# Reshaping a minibinder against nucleoside 2-deoxyribosyltransferase

A histidine sits at one edge of this site on nucleoside 2-deoxyribosyltransferase from Desulfovibrio, with several binder side chains gathered around it. Beside it stretches a hydrophobic patch bordered by charged residues. The binder is a helical protein of 73 residues.

Target sequence: MKIYIAASYKHLHAVRLFQQSLEGDLPGVEILDWTKLATPPADLTPAQRREWMDTDLSGEVFRFCEEACGRADLVVYFGQSGQDAGVEIGLARAAGVPVLGVLGPLEAPGLMLHGSVSLWVRDILEAWACIATLVCCIWREDPRPDFCASCVGEKICNMAPAAPGLEI

Starting binder: MREISRAVMREYSLGEEEGFVDEEYLDLVISIVRLYIARAIRKGGNDDEIKRLEEVLMHLIKEREKFREARRQ

Predicted starting complex, target first:
Amino acid sequence: MKIYIAASYKHLHAVRLFQQSLEGDLPGVEILDWTKLATPPADLTPAQRREWMDTDLSGEVFRFCEEACGRADLVVYFGQSGQDAGVEIGLARAAGVPVLGVLGPLEAPGLMLHGSVSLWVRDILEAWACIATLVCCIWREDPRPDFCASCVGEKICNMAPAAPGLEI
Amino acid sequence: MREISRAVMREYSLGEEEGFVDEEYLDLVISIVRLYIARAIRKGGNDDEIKRLEEVLMHLIKEREKFREARRQ
């Protein structure tokens, strides 16, 4: 199961830790990992950051993220994030890729973000439980009681019409 | 793996150096630590690692409270 996490770069460290938890405990998870990609140097001025966006290297990063949003089996949104994550959610939606949204504690999503997310959950534990259910109970057909906590089961089954195990 | 609590603190320290830490950042990292604790317990996990993760959790909650207090003023 291919997973891409759409989040602001400021959430890099939470994204890395969450991806590690998925890979550590969920067999058959493949992370499409943007956190390993190049970033603009930290000491750039705003004008130099804009110039970096015109480089071949930044273009390679963009193409990876664009492709990942379309070829993932699930996109996970970490709220609250910025406009780039919103673009990524829009790309996933347009490609028919389900989006699992982790609502930020103070986040009030606008109309387009709210409507583009397939299922909203309250926190990281709910998101992990949903992913574990998709991977183990639906995708692999190997239910695990220690993974399959009570989550929004029926709603998860409706999230990914392209995923082979989701007709349950 | 007894090193999960160290991995969390390493990532958090990098976020501090980068100036990323705010209430939203801490909310996410705290939720990740709660996830790791919940997983360790369900796996019948190492009590020492669970205790170290709980110490990390308490530290992060305390740091988040500083931001919440500042916001109330």

The binder's first helix lies against that histidine, the target's His13. Its second helix crosses the target's Ala14, Leu17, Phe18, Ile124, Leu125 and Trp128, with salt bridges at either end. Each round alters the working design, the best so far, and is judged against it. All structures and outcomes here are predictions, and real binding may differ.

## Round 1: Arginine in place of Tyr36

Tyr36, on the binder's second helix, rests on the target's Ser21 and hydrogen-bonds to the backbone of Leu17 and Ser21. Arginine here is expected to lower affinity sharply.

No reliable bound arrangement emerges. A flexible, charged chain probably cannot replace a rigid ring that holds its hydroxyl against the target backbone. Tyr36 stays.

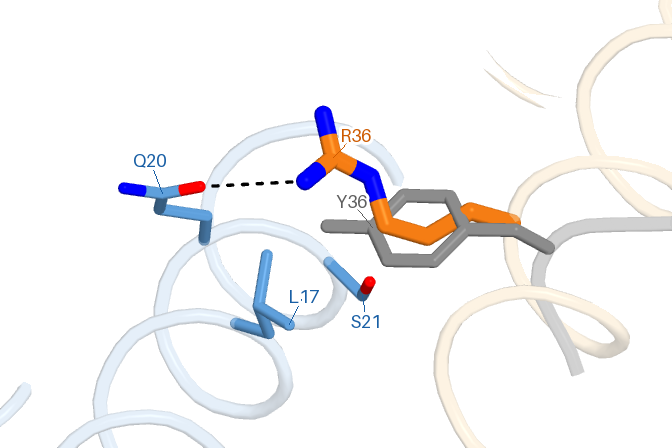
Arginine in place of Tyr36 near Leu17, Gln20 and Ser21, with the old side chain gray, the new one orange and target residues blue. Dashes in these pictures mark polar contacts in a single prediction; some don't hold up in repeat predictions, and the text doesn't count them.

## Round 2: Glutamine in place of Lys43

The binder's Lys43, late in the second helix, forms a salt bridge with the target's Asp25. Binding-wise, the glutamine variant is predicted to be impaired.

Gln43 only grazes Asp25, and the binder's Leu35 loses touch with the target's Phe18 and Ile124. Removing the charge pair plausibly loosens this end of the helix, so lysine is retained.

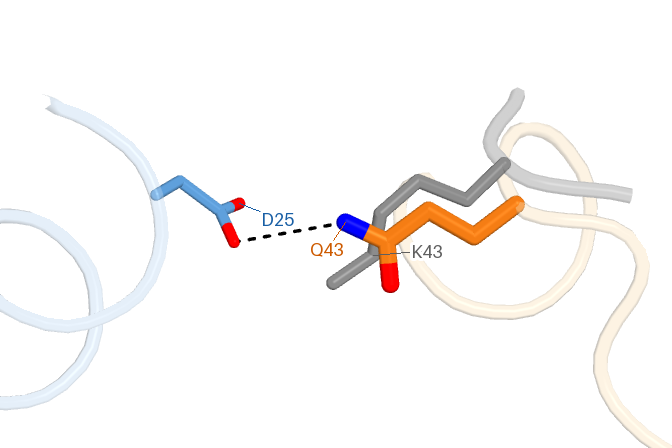
Glutamine in place of Lys43, beside the target's Asp25.

## Round 3: Lysine in place of Tyr25, glutamine in place of Leu28

Early in the binder's second helix, Tyr25 touches the target's His13, while Leu28 nestles among His11, Ala14, Phe78 and Ile124. With lysine and glutamine in their places, modelled binding weakens greatly.

The variant cannot be placed on the target with confidence. Polar glutamine in a largely greasy hollow is a likely liability, but the two mutations cannot be judged separately. Both are dropped.

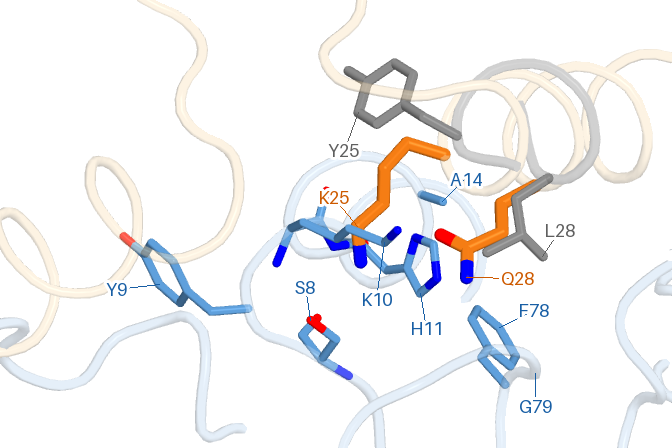
Lysine in place of Tyr25 and glutamine in place of Leu28, overlaid on the earlier pose near the target's Lys10, His11, Ala14 and Phe78.

## Round 4: Glutamate in place of Leu14

Leu14, on the binder's first helix, leans on the target's His13. Predicted binding with glutamate here is better than that of the working design.

Glu14 touches the same histidine, so the contacts alone do not explain the gain. An acid may suit the neighborhood of the target's positively charged Arg16. Glu14 joins the working design.

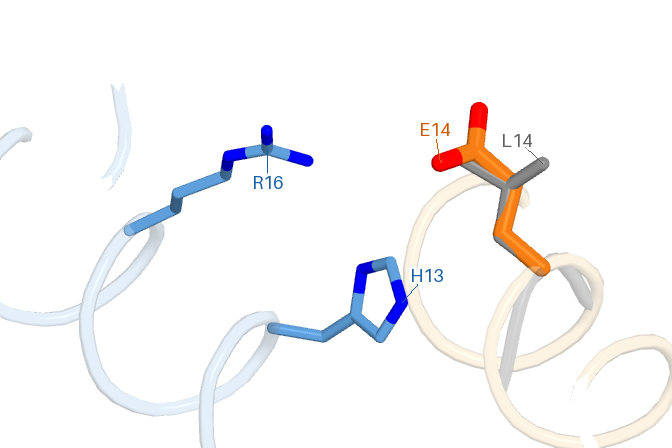
Glutamate in place of Leu14, with the target's His13 and Arg16.

## Round 5: Tyrosine in place of Glu24

Near the start of the second helix, the binder's Glu24 pairs with the target's Lys10. Tyrosine at this position is expected to lower affinity.

Tyr24 meets the target's His11 and Pro105 and hydrogen-bonds to the backbone of Gly79 and Gln80. These additions apparently do not repay the loss of the acid, a reminder that more contacts need not mean a better design. Glu24 remains.

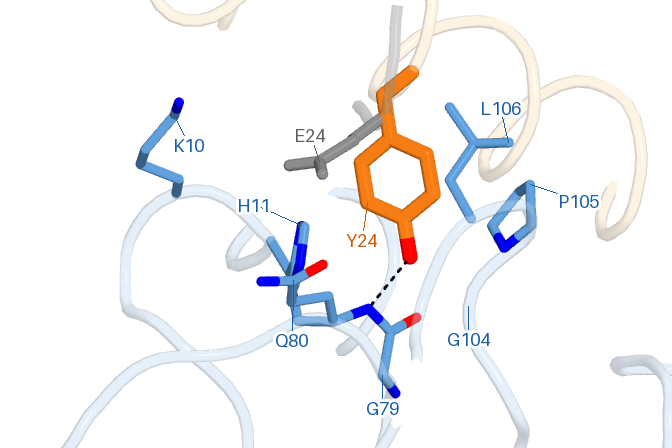
Tyrosine in place of Glu24, among the target's Lys10, His11, Gly79, Gln80 and Pro105.

## Round 6: Lysine in place of Tyr36

The binder's Tyr36 now lies against both Leu17 and Ser21 of the target, hydrogen-bonding to their backbone. Binding-wise, the lysine variant is predicted to be severely impaired.

As with arginine, no trustworthy complex forms. The two results suggest that a long cation is a poor substitute here, though they do not separate the value of the ring from that of its hydroxyl. Tyrosine is kept.

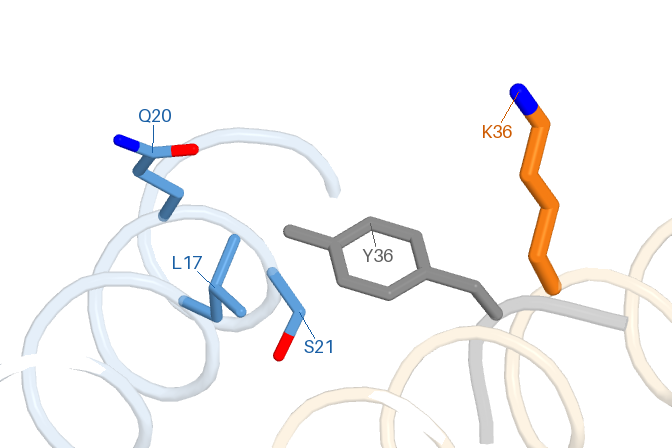
Lysine in place of Tyr36, overlaid on the earlier pose beside the target's Leu17, Gln20 and Ser21.

## Round 7: Phenylalanine in place of Tyr25

In the working design, the binder's Tyr25 only brushes the target's Lys10, His11 and His13. With phenylalanine, predicted binding improves.

Phe25 settles against His13, although the binder's Leu28 loses contact with the target's Phe78, and its Tyr36 stops resting on Leu17. The ring may fit more easily without a hydroxyl that needs water or a partner. Phe25 is carried forward.

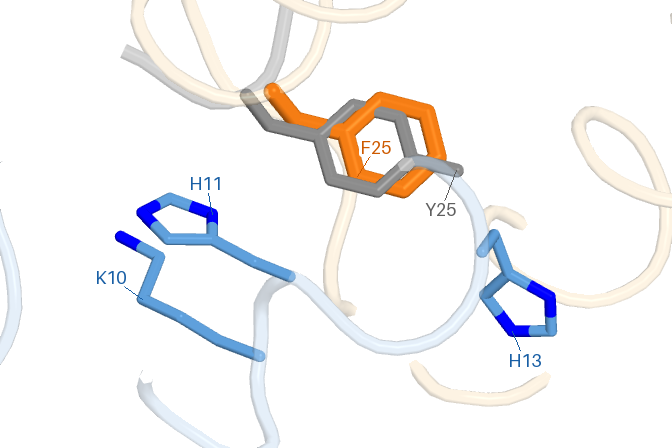
Phenylalanine in place of Tyr25, near the target's Lys10, His11 and His13.

## Round 8: Glutamate in place of Val8

Val8, on the binder's first helix, sits against the target's Leu17. Computed binding with glutamate here is far worse than that of the working design.

The binder adopts a different pose, in which Glu8 has no lasting contact with the target. Pressing a charge against leucine is probably costly enough to displace it. Val8 stays.

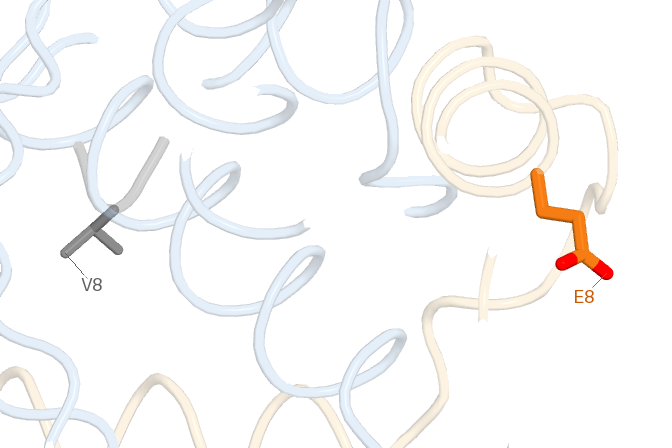
Glutamate in place of Val8, with the earlier binder overlaid on the variant's pose and no target residues drawn.

## Round 9: Tyrosine in place of Phe20

Phe20, in the loop between the binder's first two helices, lies on the target's Tyr9 and Lys10. Tyrosine here is expected to lower affinity.

Tyr20 keeps both partners, leaving no obvious explanation in the contacts. Its hydroxyl may be partly shielded from water without gaining a hydrogen bond. Phe20 is retained.

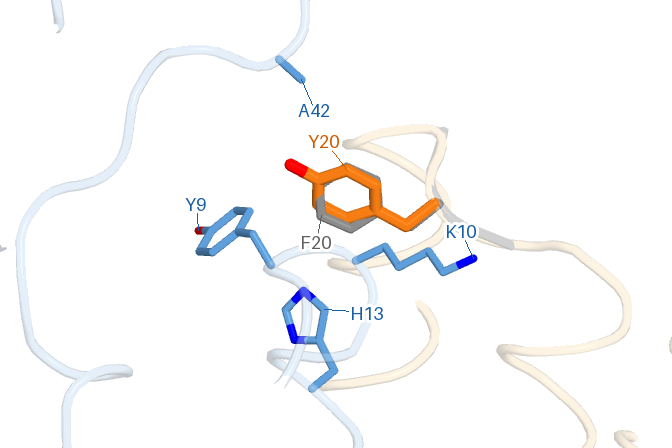
Tyrosine in place of Phe20, with the target's Tyr9, Lys10, His13 and Ala42.

## Round 10: Alanine in place of Gly15, lysine in place of Ala38

Gly15, in the binder's first helix, scarcely reaches the target's His13, and Ala38, in the second, only skims the target's Leu125. Binding-wise, the double variant is predicted to be improved.

Ala15 rests on His13, while Lys38 remains marginal. The binder's Leu28 regains the target's Phe78 and its Val29 meets Ala14, though its Leu35 loses Ile124. Alanine may fill a gap and steady the helix, but neither mutation can be credited alone. Both enter the working design.

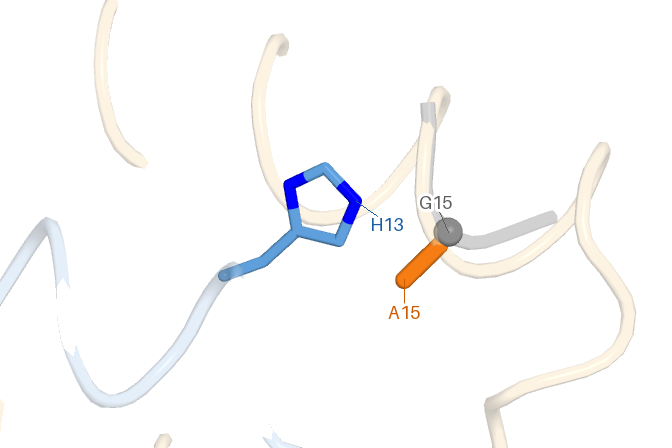
Alanine in place of Gly15, next to the target's His13.

## Round 11: Tyrosine in place of Arg39

On the second helix, the binder's Arg39 lies along the target's Trp128 and forms salt bridges with Asp25 and Asp146. With tyrosine, modelled binding weakens markedly.

Tyr39 merely touches Asp25, and the binder's Leu35 slips off the target's Phe18. Arginine seems well matched to this spot because it can both cover an aromatic ring and pair with acids. It stays.

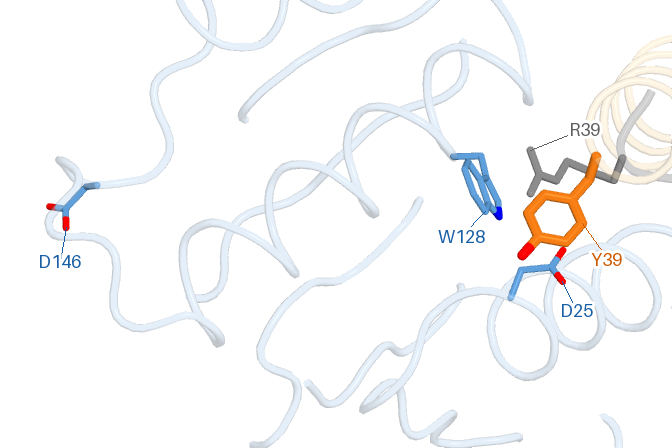
Tyrosine in place of Arg39, among the target's Asp25, Trp128 and Asp146.

## Round 12: Alanine in place of Ser31, threonine in place of Leu35

Midway along the binder's second helix, Ser31 touches the target's Ile124, and Leu35 contacts Phe18, Leu125 and Trp128. Predicted binding after both mutations is much worse than that of the working design.

Ala31 still meets Ile124, but Thr35 reaches only Trp128, and the binder's Asp27 leaves the target's Pro105. Lost hydrophobic coverage is a plausible cause, although this pair alone cannot assign blame. Neither mutation is kept.

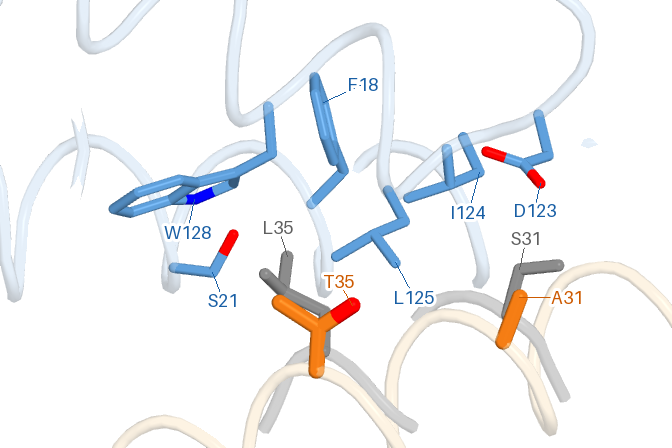
Alanine in place of Ser31 and threonine in place of Leu35, facing the target's Phe18, Ile124, Leu125 and Trp128.

## Round 13: Threonine in place of Leu35

Now only the binder's Leu35 changes, at its seat on the target's Phe18, Leu125 and Trp128. Threonine by itself is expected to lower affinity steeply.

Thr35 holds Leu125 and Trp128 but misses Phe18. A new hydrogen bond from the binder's Ser31 to the target's Ile124 backbone does not rescue it. Threonine, likely too short and polar, could therefore account for the previous round's loss on its own. Leu35 remains.

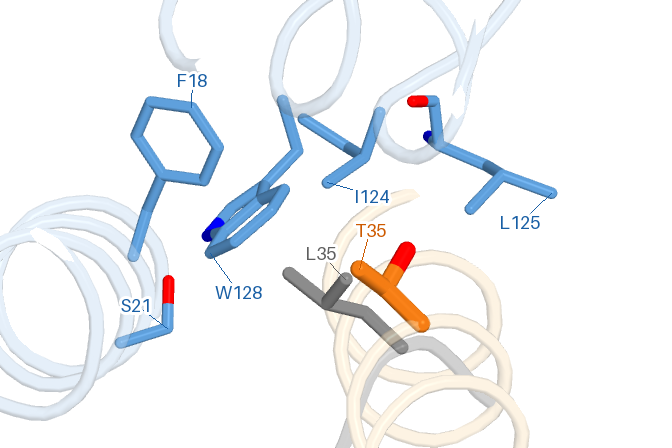
Threonine in place of Leu35, near the target's Phe18, Ile124, Leu125 and Trp128.

## Round 14: Isoleucine in place of Asp27

Asp27, early in the binder's second helix, touches Pro105 in a target loop. Binding-wise, the isoleucine variant is predicted to be essentially unchanged.

Ile27 keeps that contact, and the binder's Glu24 also reaches Pro105, while its Val29 loses the target's Ala14. Extra hydrophobic bulk seems to earn little here, and the working design keeps Asp27.

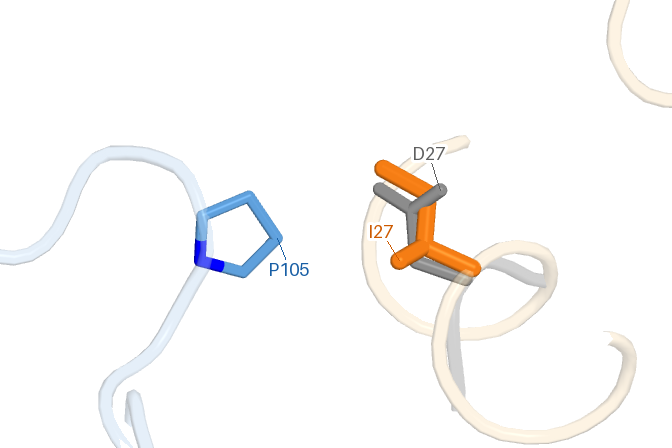
Isoleucine in place of Asp27, beside the target's Pro105.

## Round 15: Proline in place of Lys38

The binder's Lys38 lies within the second helix and makes only glancing contact with the target's Leu125. With proline, computed binding weakens drastically.

Pro38 has no consistent partner, and the binder's Leu35 loses the target's Phe18. Proline lacks the backbone hydrogen that a helix needs, so it probably distorts the segment carrying Leu35, Tyr36 and Arg39. Lys38 stays.

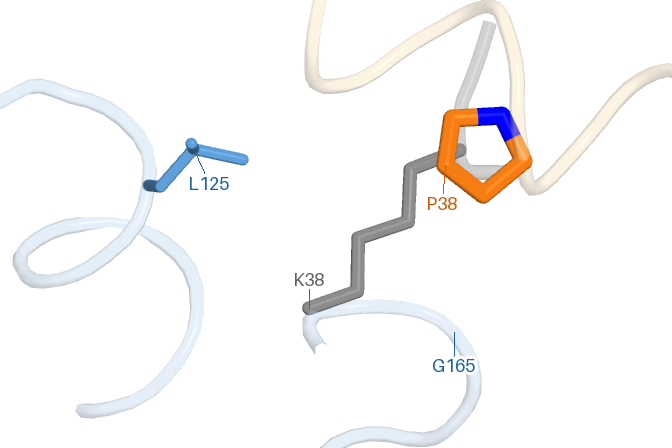
Proline in place of Lys38, with the target's Leu125 and Gly165.

## Round 16: Leucine in place of Phe25

The binder's Phe25 rests on the target's His13. Predicted binding with leucine here is on par with that of the working design.

Leu25 just grazes the target's Lys10, His11 and Ala14, while the binder's Glu11 gains a backbone hydrogen bond to His13. An aromatic ring thus appears dispensable here. With no clear gain, Phe25 is kept.

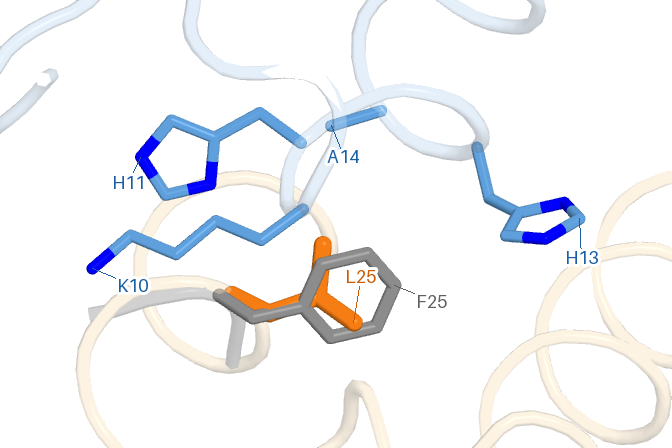
Leucine in place of Phe25, near the target's Lys10, His11, His13 and Ala14.

## Round 17: Tyrosine in place of Phe25

This mutation restores the starting residue where the binder's Phe25 meets the target's His13. It is expected to lower affinity substantially.

Tyr25 also touches His13, so the contacts do not account for the drop. Together with rounds 7 and 16, the result suggests that the hydroxyl is unwelcome, perhaps more so now that the binder's Ala15 also abuts the histidine. Phe25 remains.

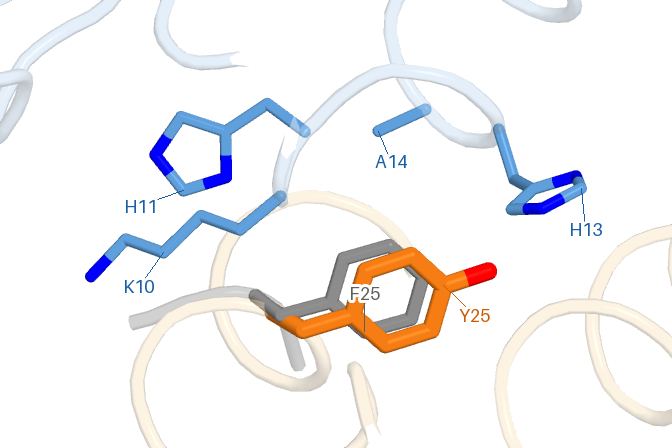
Tyrosine in place of Phe25, with the target's Lys10, His11, His13 and Ala14.

## Round 18: Serine in place of Asp27

The binder's Asp27 still lies against the target's Pro105. Binding-wise, the serine variant is predicted to be improved.

Ser27 keeps that contact, and the binder's Glu23, Glu24 and Phe25 gain the target's Leu106, Pro105 and His11, respectively. A salt bridge that the binder's Glu14 had formed with the target's Arg16 is lost. Since isoleucine also removed the charge without benefit, serine's small size may be what lets the helix settle closer. Ser27 is adopted.

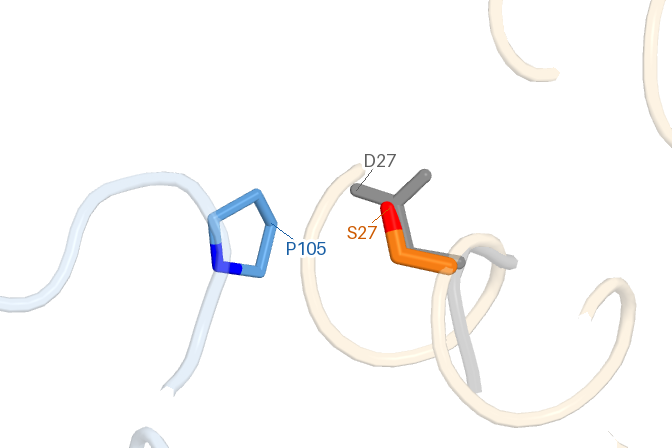
Serine in place of Asp27, beside the target's Pro105.

## The resulting design

The best design overall carries Glu14, Ala15, Phe25, Ser27 and Lys38. It is predicted to bind far better than the starting binder, with a confidently modelled interface.

Final binder: MREISRAVMREYSEAEEEGFVDEEFLSLVISIVRLYIKRAIRKGGNDDEIKRLEEVLMHLIKEREKFREARRQ

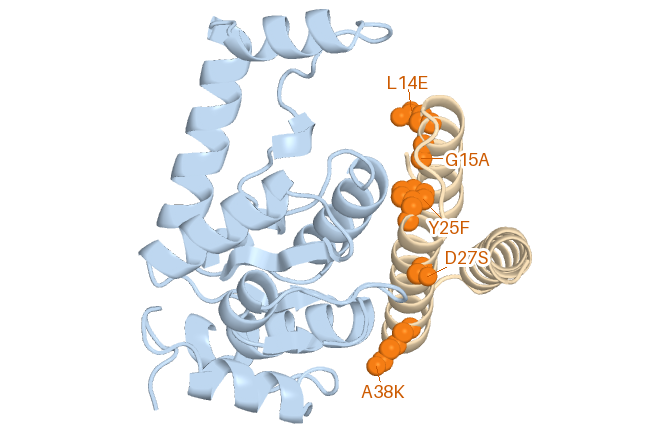
The final complex, with the target pale blue, the binder pale orange and side chains that differ from the start as orange spheres.

## What this target wants from a binder

The predictions favor a hydrophobic center: the binder's Val8 against the target's Leu17, and its Leu35 against Leu125 and Trp128. The binder's Leu28 and Ile32 complete this patch, though neither was varied alone. Tyrosine is favored at binder position 36, where it hydrogen-bonds to the target backbone.

At the edges, the predictions favor the binder's Arg39 and Lys43 facing the target's Asp25, and glutamate at binder positions 14 and 24. Near the target's Tyr9, Lys10 and His13, they prefer phenylalanine at binder position 20 and phenylalanine or leucine at 25. Small serine suits position 27, opposite the target's Pro105, and Ala15 and Lys38 are supported as a pair.

The binder mutations they disfavor are an acid at position 8, threonine at 35, long cations at 36, loss of the positive charge at 39 or 43, tyrosine at 20, 24 or 25, and proline at 38 within the second helix.